The target is the assimilatory nitrite reductase subunit.

Target sequence: MTTHTSYSFVEAGTLQDYMPRLGKIVHIGQKEIAVFRLSDDRVFALNNQSPHKKGGPLCEGMISGHYLFDPLYDWKIDLTTGLVQAPDSGQVRTYPVLVEDNKVRIGFPAET

Starting binder: GLRVYELRSAEEVRRAVEEIAREFGFSPEDVELLRLAAERLFERRRPSREELRRYAKVIRSMARSR

Structure prediction before any mutation:
């Protein structure tokens, strides 16, 4: 377990590439990342694979507040923690995002 | 078959969104969210009308959680 994680940030376009309240897939290396822009222009990045046992993409969900609503399973996911909200359970990996000068960058641990 | 009708064009998607939004009695804000969601789906694949209704149900649910 690492408690002192360094991040390398990868360019993921500009803010205007991301439509508010909706998700978009970004491919970085071998990873599919679902990126969501909130109405207040905060941006969140999650592993695109749903934590549901049947899988499926998270990128097709919709945003209200800081929650992702997943129509595939009727789940609600807190974007700030990656936690699926009660009465369901699960967690999806999140990645830090920097938005600076209209540029979106997604952070990954410094080593592979 | 009749159970899975893919919407094959942007025009069909737009029309389906308008019809479904009317059926659900959506506010302009909710109509816009449904429209944008449908357009995003259409960029990647051909959604069905049934799928868009599922999105509409979720949008209605989102309104209840405020």
């Amino acid at each position: 377990m690492t408690t002192h994680t360094s991040y390398s940030f990868v360019e993921a376009g500009t803010l205007q590439d991301y439509m508010p309240r909706l998700g978009k897939i970004v491919h970085i290396g071998q990873k599919e990342i679902a990126v969501f822009r909130l109405s207040d222009d905060r941006v969140f990045a999650l592993n695109n694979q749903s934590p549901h046992k049947k899988g499926g993409p998270l990128c097709e969900g919709m945003i209200s507040g800081h929650y992702l609503f997943d129509p595939l399973y009727d789940w609600k996911i807190d974007l700030t923690t990656g936690l699926v909200q009660a009465p369901d359970s699960g967690q999806v990996r999140t990645y830090p995002v920097l938005v600076e000068d209209n540029k979106v960058r997604i952070g990954f641990p410094a080593e592979t | 078959g009749l159970r899975v009708y893919e919407l094959r064009s942007a025009e069909e998607v737009r029309r389906a969104v308008e019809e479904i939004a009317r059926e659900f009695g959506f506010s302009p804000e909710d109509v816009e969210l449904l429209r944008l969601a449908a357009e995003r789906l259409f960029e990647r694949r051909r959604p069905s009308r049934e799928e868009l209704r599922r999105y509409a149900k979720v949008i209605r649910s989102m309104a209840r959680s405020r």

All structures and binding effects described here are computed predictions; none has been measured.

What do R40→K and R44→N do in the binder's second helix? Predicted binding is much weaker, and the mutant cannot be placed reliably. R40 only brushes the target, but R44 forms a salt bridge with target E60. Short, neutral asparagine cannot replace that charge pair, which may explain the loss.

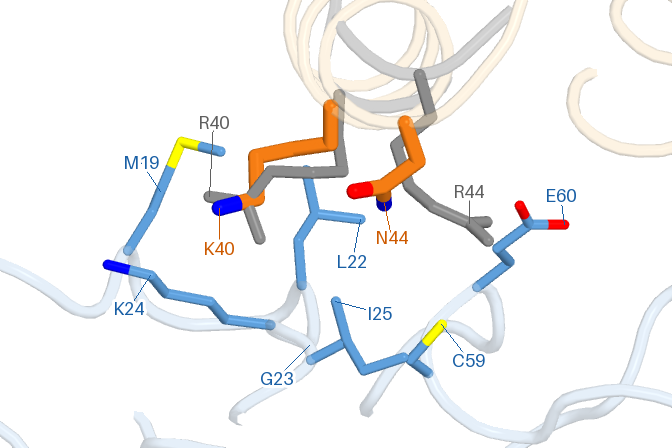
R40→K and R44→N near target M19, L22, C59 and E60, with old side chains gray, new ones orange and target residues blue. These views use one predicted model apiece and draw its polar contacts as dashes; a bond that most other predictions lack is treated as absent in the text.

How does the binder respond to A37→G with I59→L? The modelled interface deteriorates sharply, leaving no trustworthy arrangement. Both original residues rest against target M62. Glycine removes a methyl group and tends to loosen helices, while leucine branches differently from isoleucine, so either could spoil the fit.

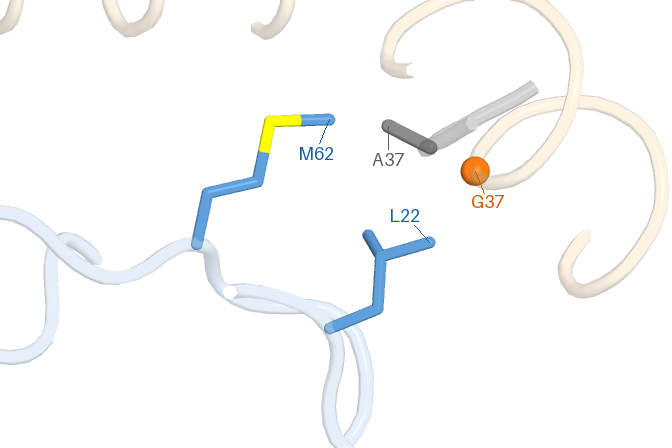
A37→G beside target L22 and M62.

What about E29→Q and R44→E? This mutant is predicted to bind more weakly. Q29 only grazes target R21, where glutamate made a salt bridge. E44 has no lasting contact, plausibly because it now shares the charge of its former partner, target E60. Binder A37 also slips off target M62.

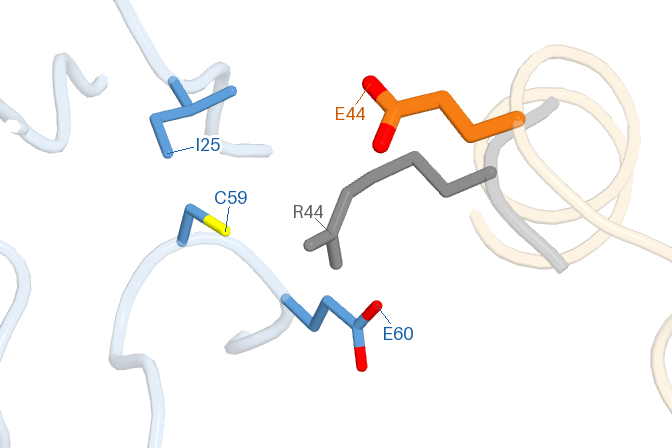
R44→E with target I25, C59 and E60.

What follows from R45→S and M62→L in the binder? The pair is expected to hurt greatly, and the binding geometry becomes uncertain. Serine cannot keep R45's salt bridge to target E60. The binder's flexible methionine lies against target M62, S64 and F69, a spread that shorter, branched leucine may not cover.

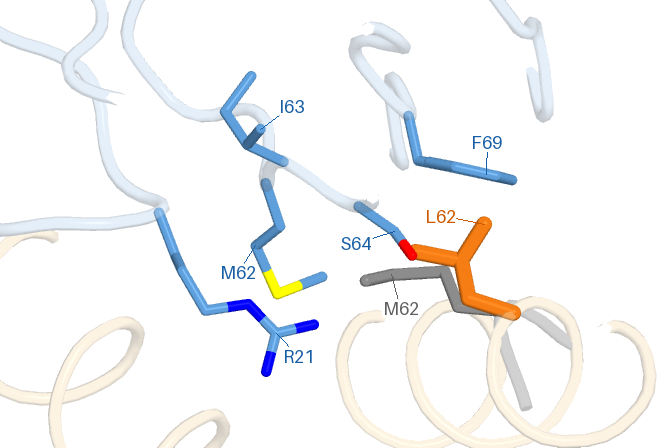
Binder M62→L, overlaid on the earlier pose, near target M62, S64 and F69.

How do the charge reversals E29→K and R45→E fare? They are far inferior by the score, with no dependable placement. In the working design, E29 pairs with target R21 and R45 with target E60. The edits would turn both attractions into repulsions, a likely cause.

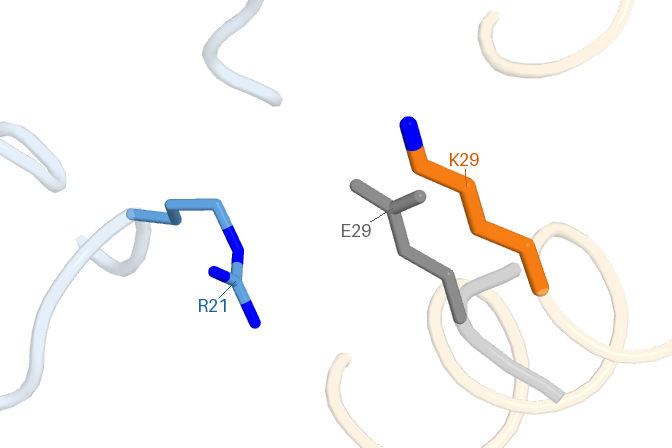
E29→K beside target R21.

What happens with L33→Q and L41→F? Predicted binding is far weaker. Leucine 33 sits against target R21 and M62, whereas polar glutamine only skims P20 and R21. F41 extends from target E60 to P71 and L72. Binder D30 and K57 gain salt bridges and L34 reaches target M62, but R44's bridge and A37's contact disappear. The new contacts apparently do not repay those losses.

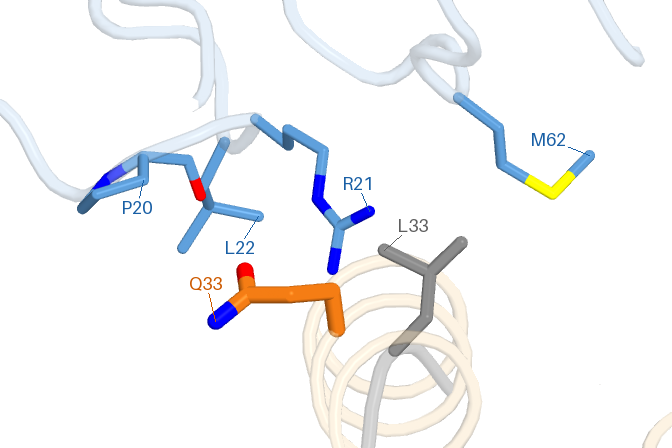
L33→Q among target P20, R21, L22 and M62.

And if L41→F comes with Y55→L? The modelled interface deteriorates badly, and no convincing complex emerges. L41 normally leans on target E60. Y55, in the third helix, hydrogen-bonds to that residue's backbone and covers target M62 and P71. Leucine has neither its ring nor its hydroxyl, though F41 could also be responsible.

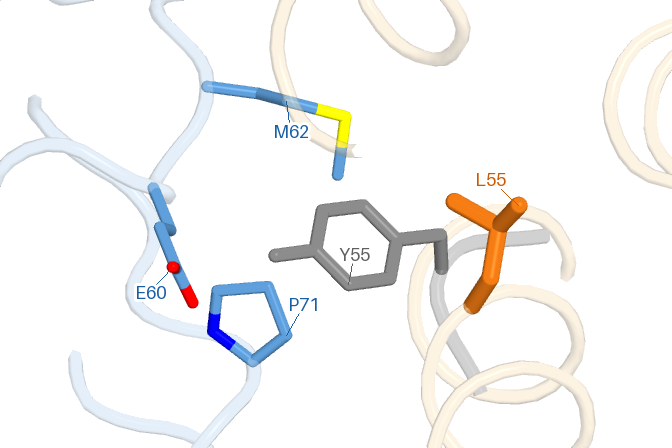
Y55→L, overlaid on the earlier pose, with target E60, M62 and P71.

What is the effect of L33→F and R54→K? The mutant is predicted to bind more tightly and becomes the working design. F33 keeps leucine's contacts with target R21 and M62 and adds L22, while K54, like arginine, merely brushes target P71. Binder R44 gains contact with target C59, and E29's salt bridge is lost. The broader hydrophobic ring is a plausible source of the gain, though neither edit is tested alone.

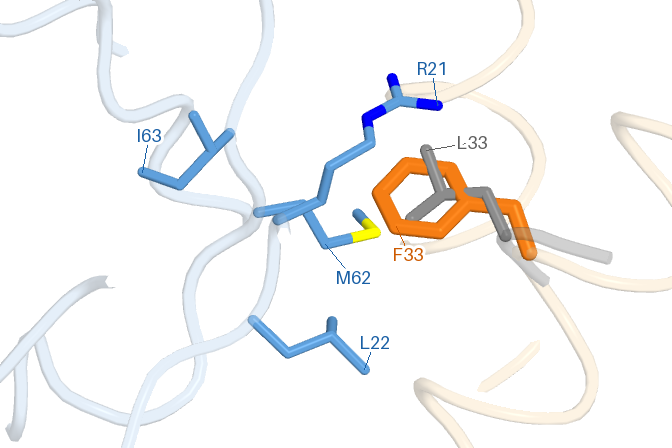
L33→F amid target R21, L22, M62 and I63.

Where do F33→Y and R45→M lead? They are expected to hurt substantially. Y33 keeps the ring's contacts and adds hydrogen bonds to the backbone of target R21 and I63. M45 touches target P57, E60 and L72 but cannot form arginine's salt bridge. Despite gains elsewhere, Y55 loses its backbone hydrogen bond, L36 leaves target M19 and R44 leaves C59. The missing charge and altered seating may both matter.

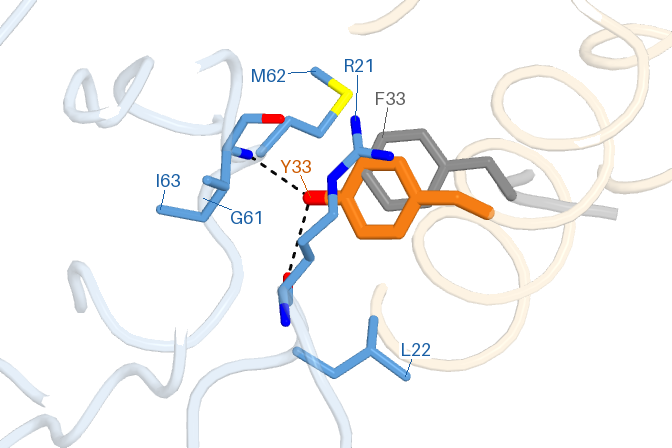
F33→Y with target R21, L22, M62 and I63.

What comes of S61→R and S65→E in the third helix? The modelled interface improves, and both edits join the working design. Neither serine has a steady partner. R61 now lies against target F69 and forms a salt bridge with D74, while E65 forms one with target K76. Longer side chains of complementary charge seem to reach a surface the serines leave unused.

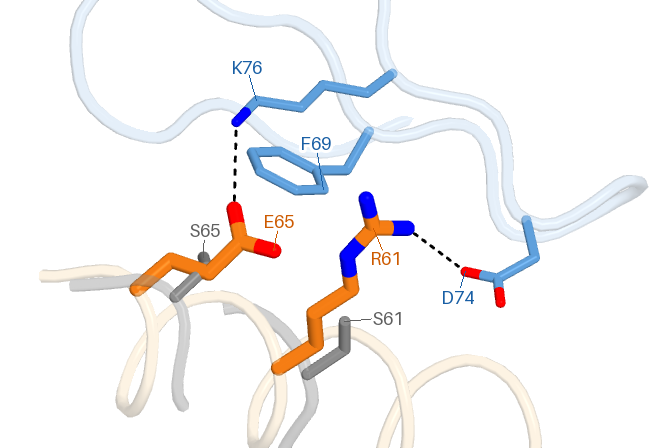
S61→R and S65→E facing target F69, D74 and K76.

How does F33→Y behave alongside A37→R? This mutant is far inferior by the score. Y33 makes its backbone hydrogen bonds again but loses target L22. Where alanine only grazed target L22 and M62, R37 presses on both, bridges to E60 and hydrogen-bonds to the backbone of E60 and G61. Meanwhile binder L36, L41 and R44 lose contact with target M19, E60 and C59, respectively, suggesting that the added bulk displaces the second helix.

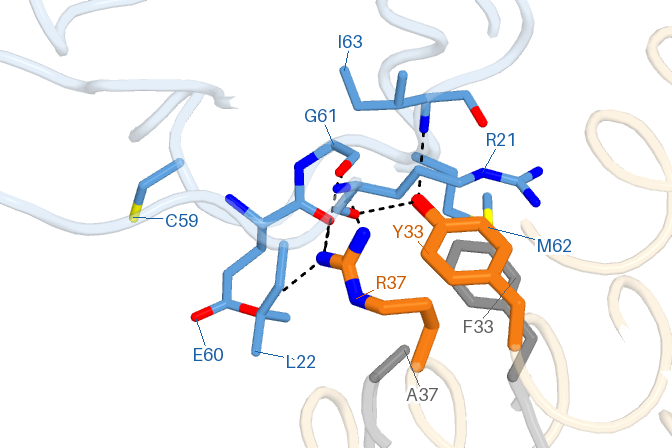
F33→Y and A37→R near target R21, L22, E60, M62 and I63.

What does R40→S with V58→F bring? Predicted binding is much weaker, and the binder's position is unresolved. V58 nestles against target M62, F69 and P71, where a phenyl ring may be too large. R40 just skims target G23, so its contacts say little about what serine costs.

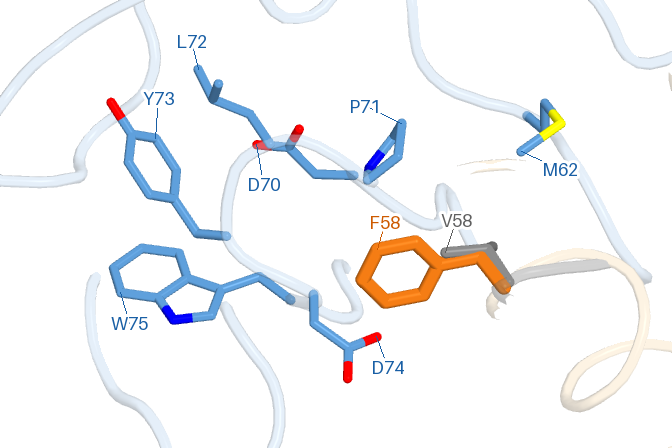
V58→F, overlaid on the earlier pose, near target M62, P71 and D74.

What if the edits are F33→E and R40→W? The modelled interface deteriorates severely, with no reliable complex. Glutamate would put a charge where F33 covers target L22 and M62, probably a poor exchange even with target R21 nearby. Tryptophan swaps R40's flexible chain for a rigid bulk near target G23.

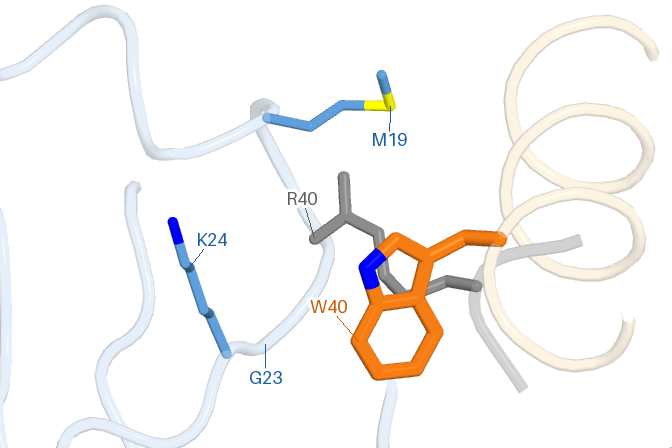
R40→W, overlaid on the earlier pose, by target M19, G23 and K24.

How do Y5→R and K54→R compare with the working design? The mutant is predicted to bind far more weakly. Binder position 5, in a loop, has no steady target contact either way. Lysine 54 only grazes target P71, whereas arginine touches L72 and Y73 and hydrogen-bonds to the L72 backbone. These contacts do not explain the decline.

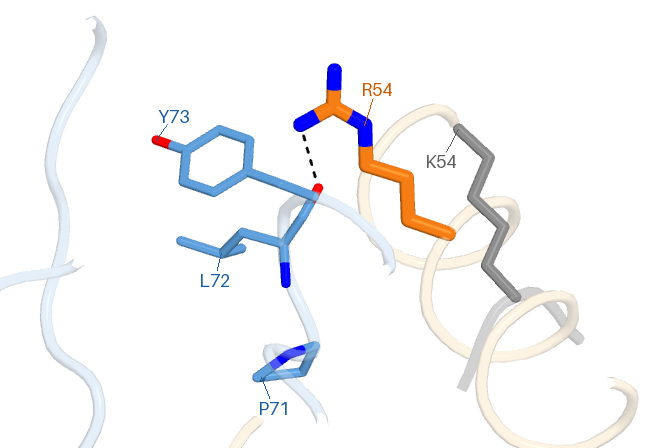
K54→R by target P71, L72 and Y73, with the old binder overlaid on the new pose.

What do A37→L and V58→I change? They are expected to hurt a great deal. L37 sits more fully against target L22 and M62 than alanine does, and I58 keeps valine's three partners. However, binder Y55 trades its hydrogen bond to the target E60 backbone for another to the same residue, and R44 leaves target C59. Even modest extra bulk may shift the fit.

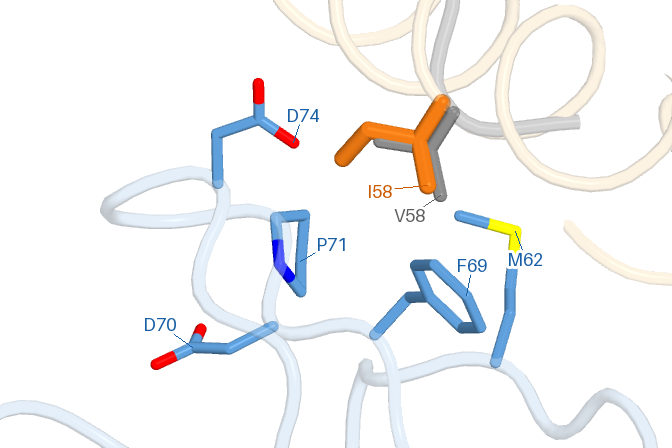
V58→I against target M62, F69 and P71.

What is the result of A37→F with R40→L? Predicted binding is much weaker, and the mutant finds no credible placement. A large ring replaces the methyl beside target L22 and M62, where room may be scarce. Leucine also removes R40's charge near target G23, and the two effects cannot be separated.

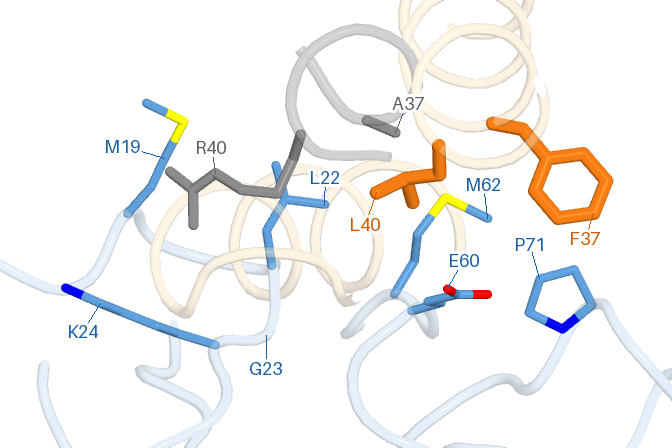
A37→F and R40→L, overlaid on the earlier pose, near target L22, G23, E60 and M62.

Which design comes out best overall? It carries L33→F, R54→K, S61→R and S65→E, and is predicted to bind more tightly than the start, with a confidently modelled interface.

Its sequence: GLRVYELRSAEEVRRAVEEIAREFGFSPEDVEFLRLAAERLFERRRPSREELRKYAKVIRRMARER

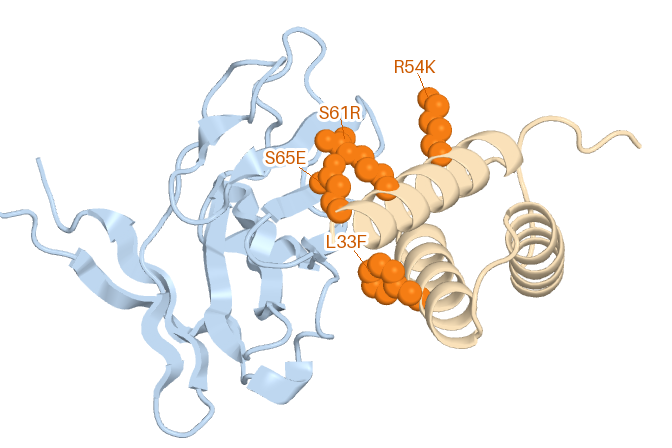
The final complex, with the target pale blue, the binder pale orange and side chains that differ from the start as orange spheres.

What does this target want from a binder? The predictions favor hydrophobic cover around target M62, supplied by binder F33, Y55, V58, I59 and M62, with L36 against target M19 and L41 against target E60. They favor arginines at 44 and 45 to pair with target E60, and tyrosine at 55 to bond to its backbone. Along the third helix, they favor a long positive side chain at 61 for target D74 and a negative one at 65 for target K76.

They disfavor losing the positive charges beside target E60, adding polar groups at binder position 33, enlarging V58, and replacing the small A37. Every mutant that replaces R40 also fares poorly, although its contacts do not show why. Because all edits come in pairs, these preferences are inferences, but several mutants suggest that extra contacts are worth little when they unsettle existing ones.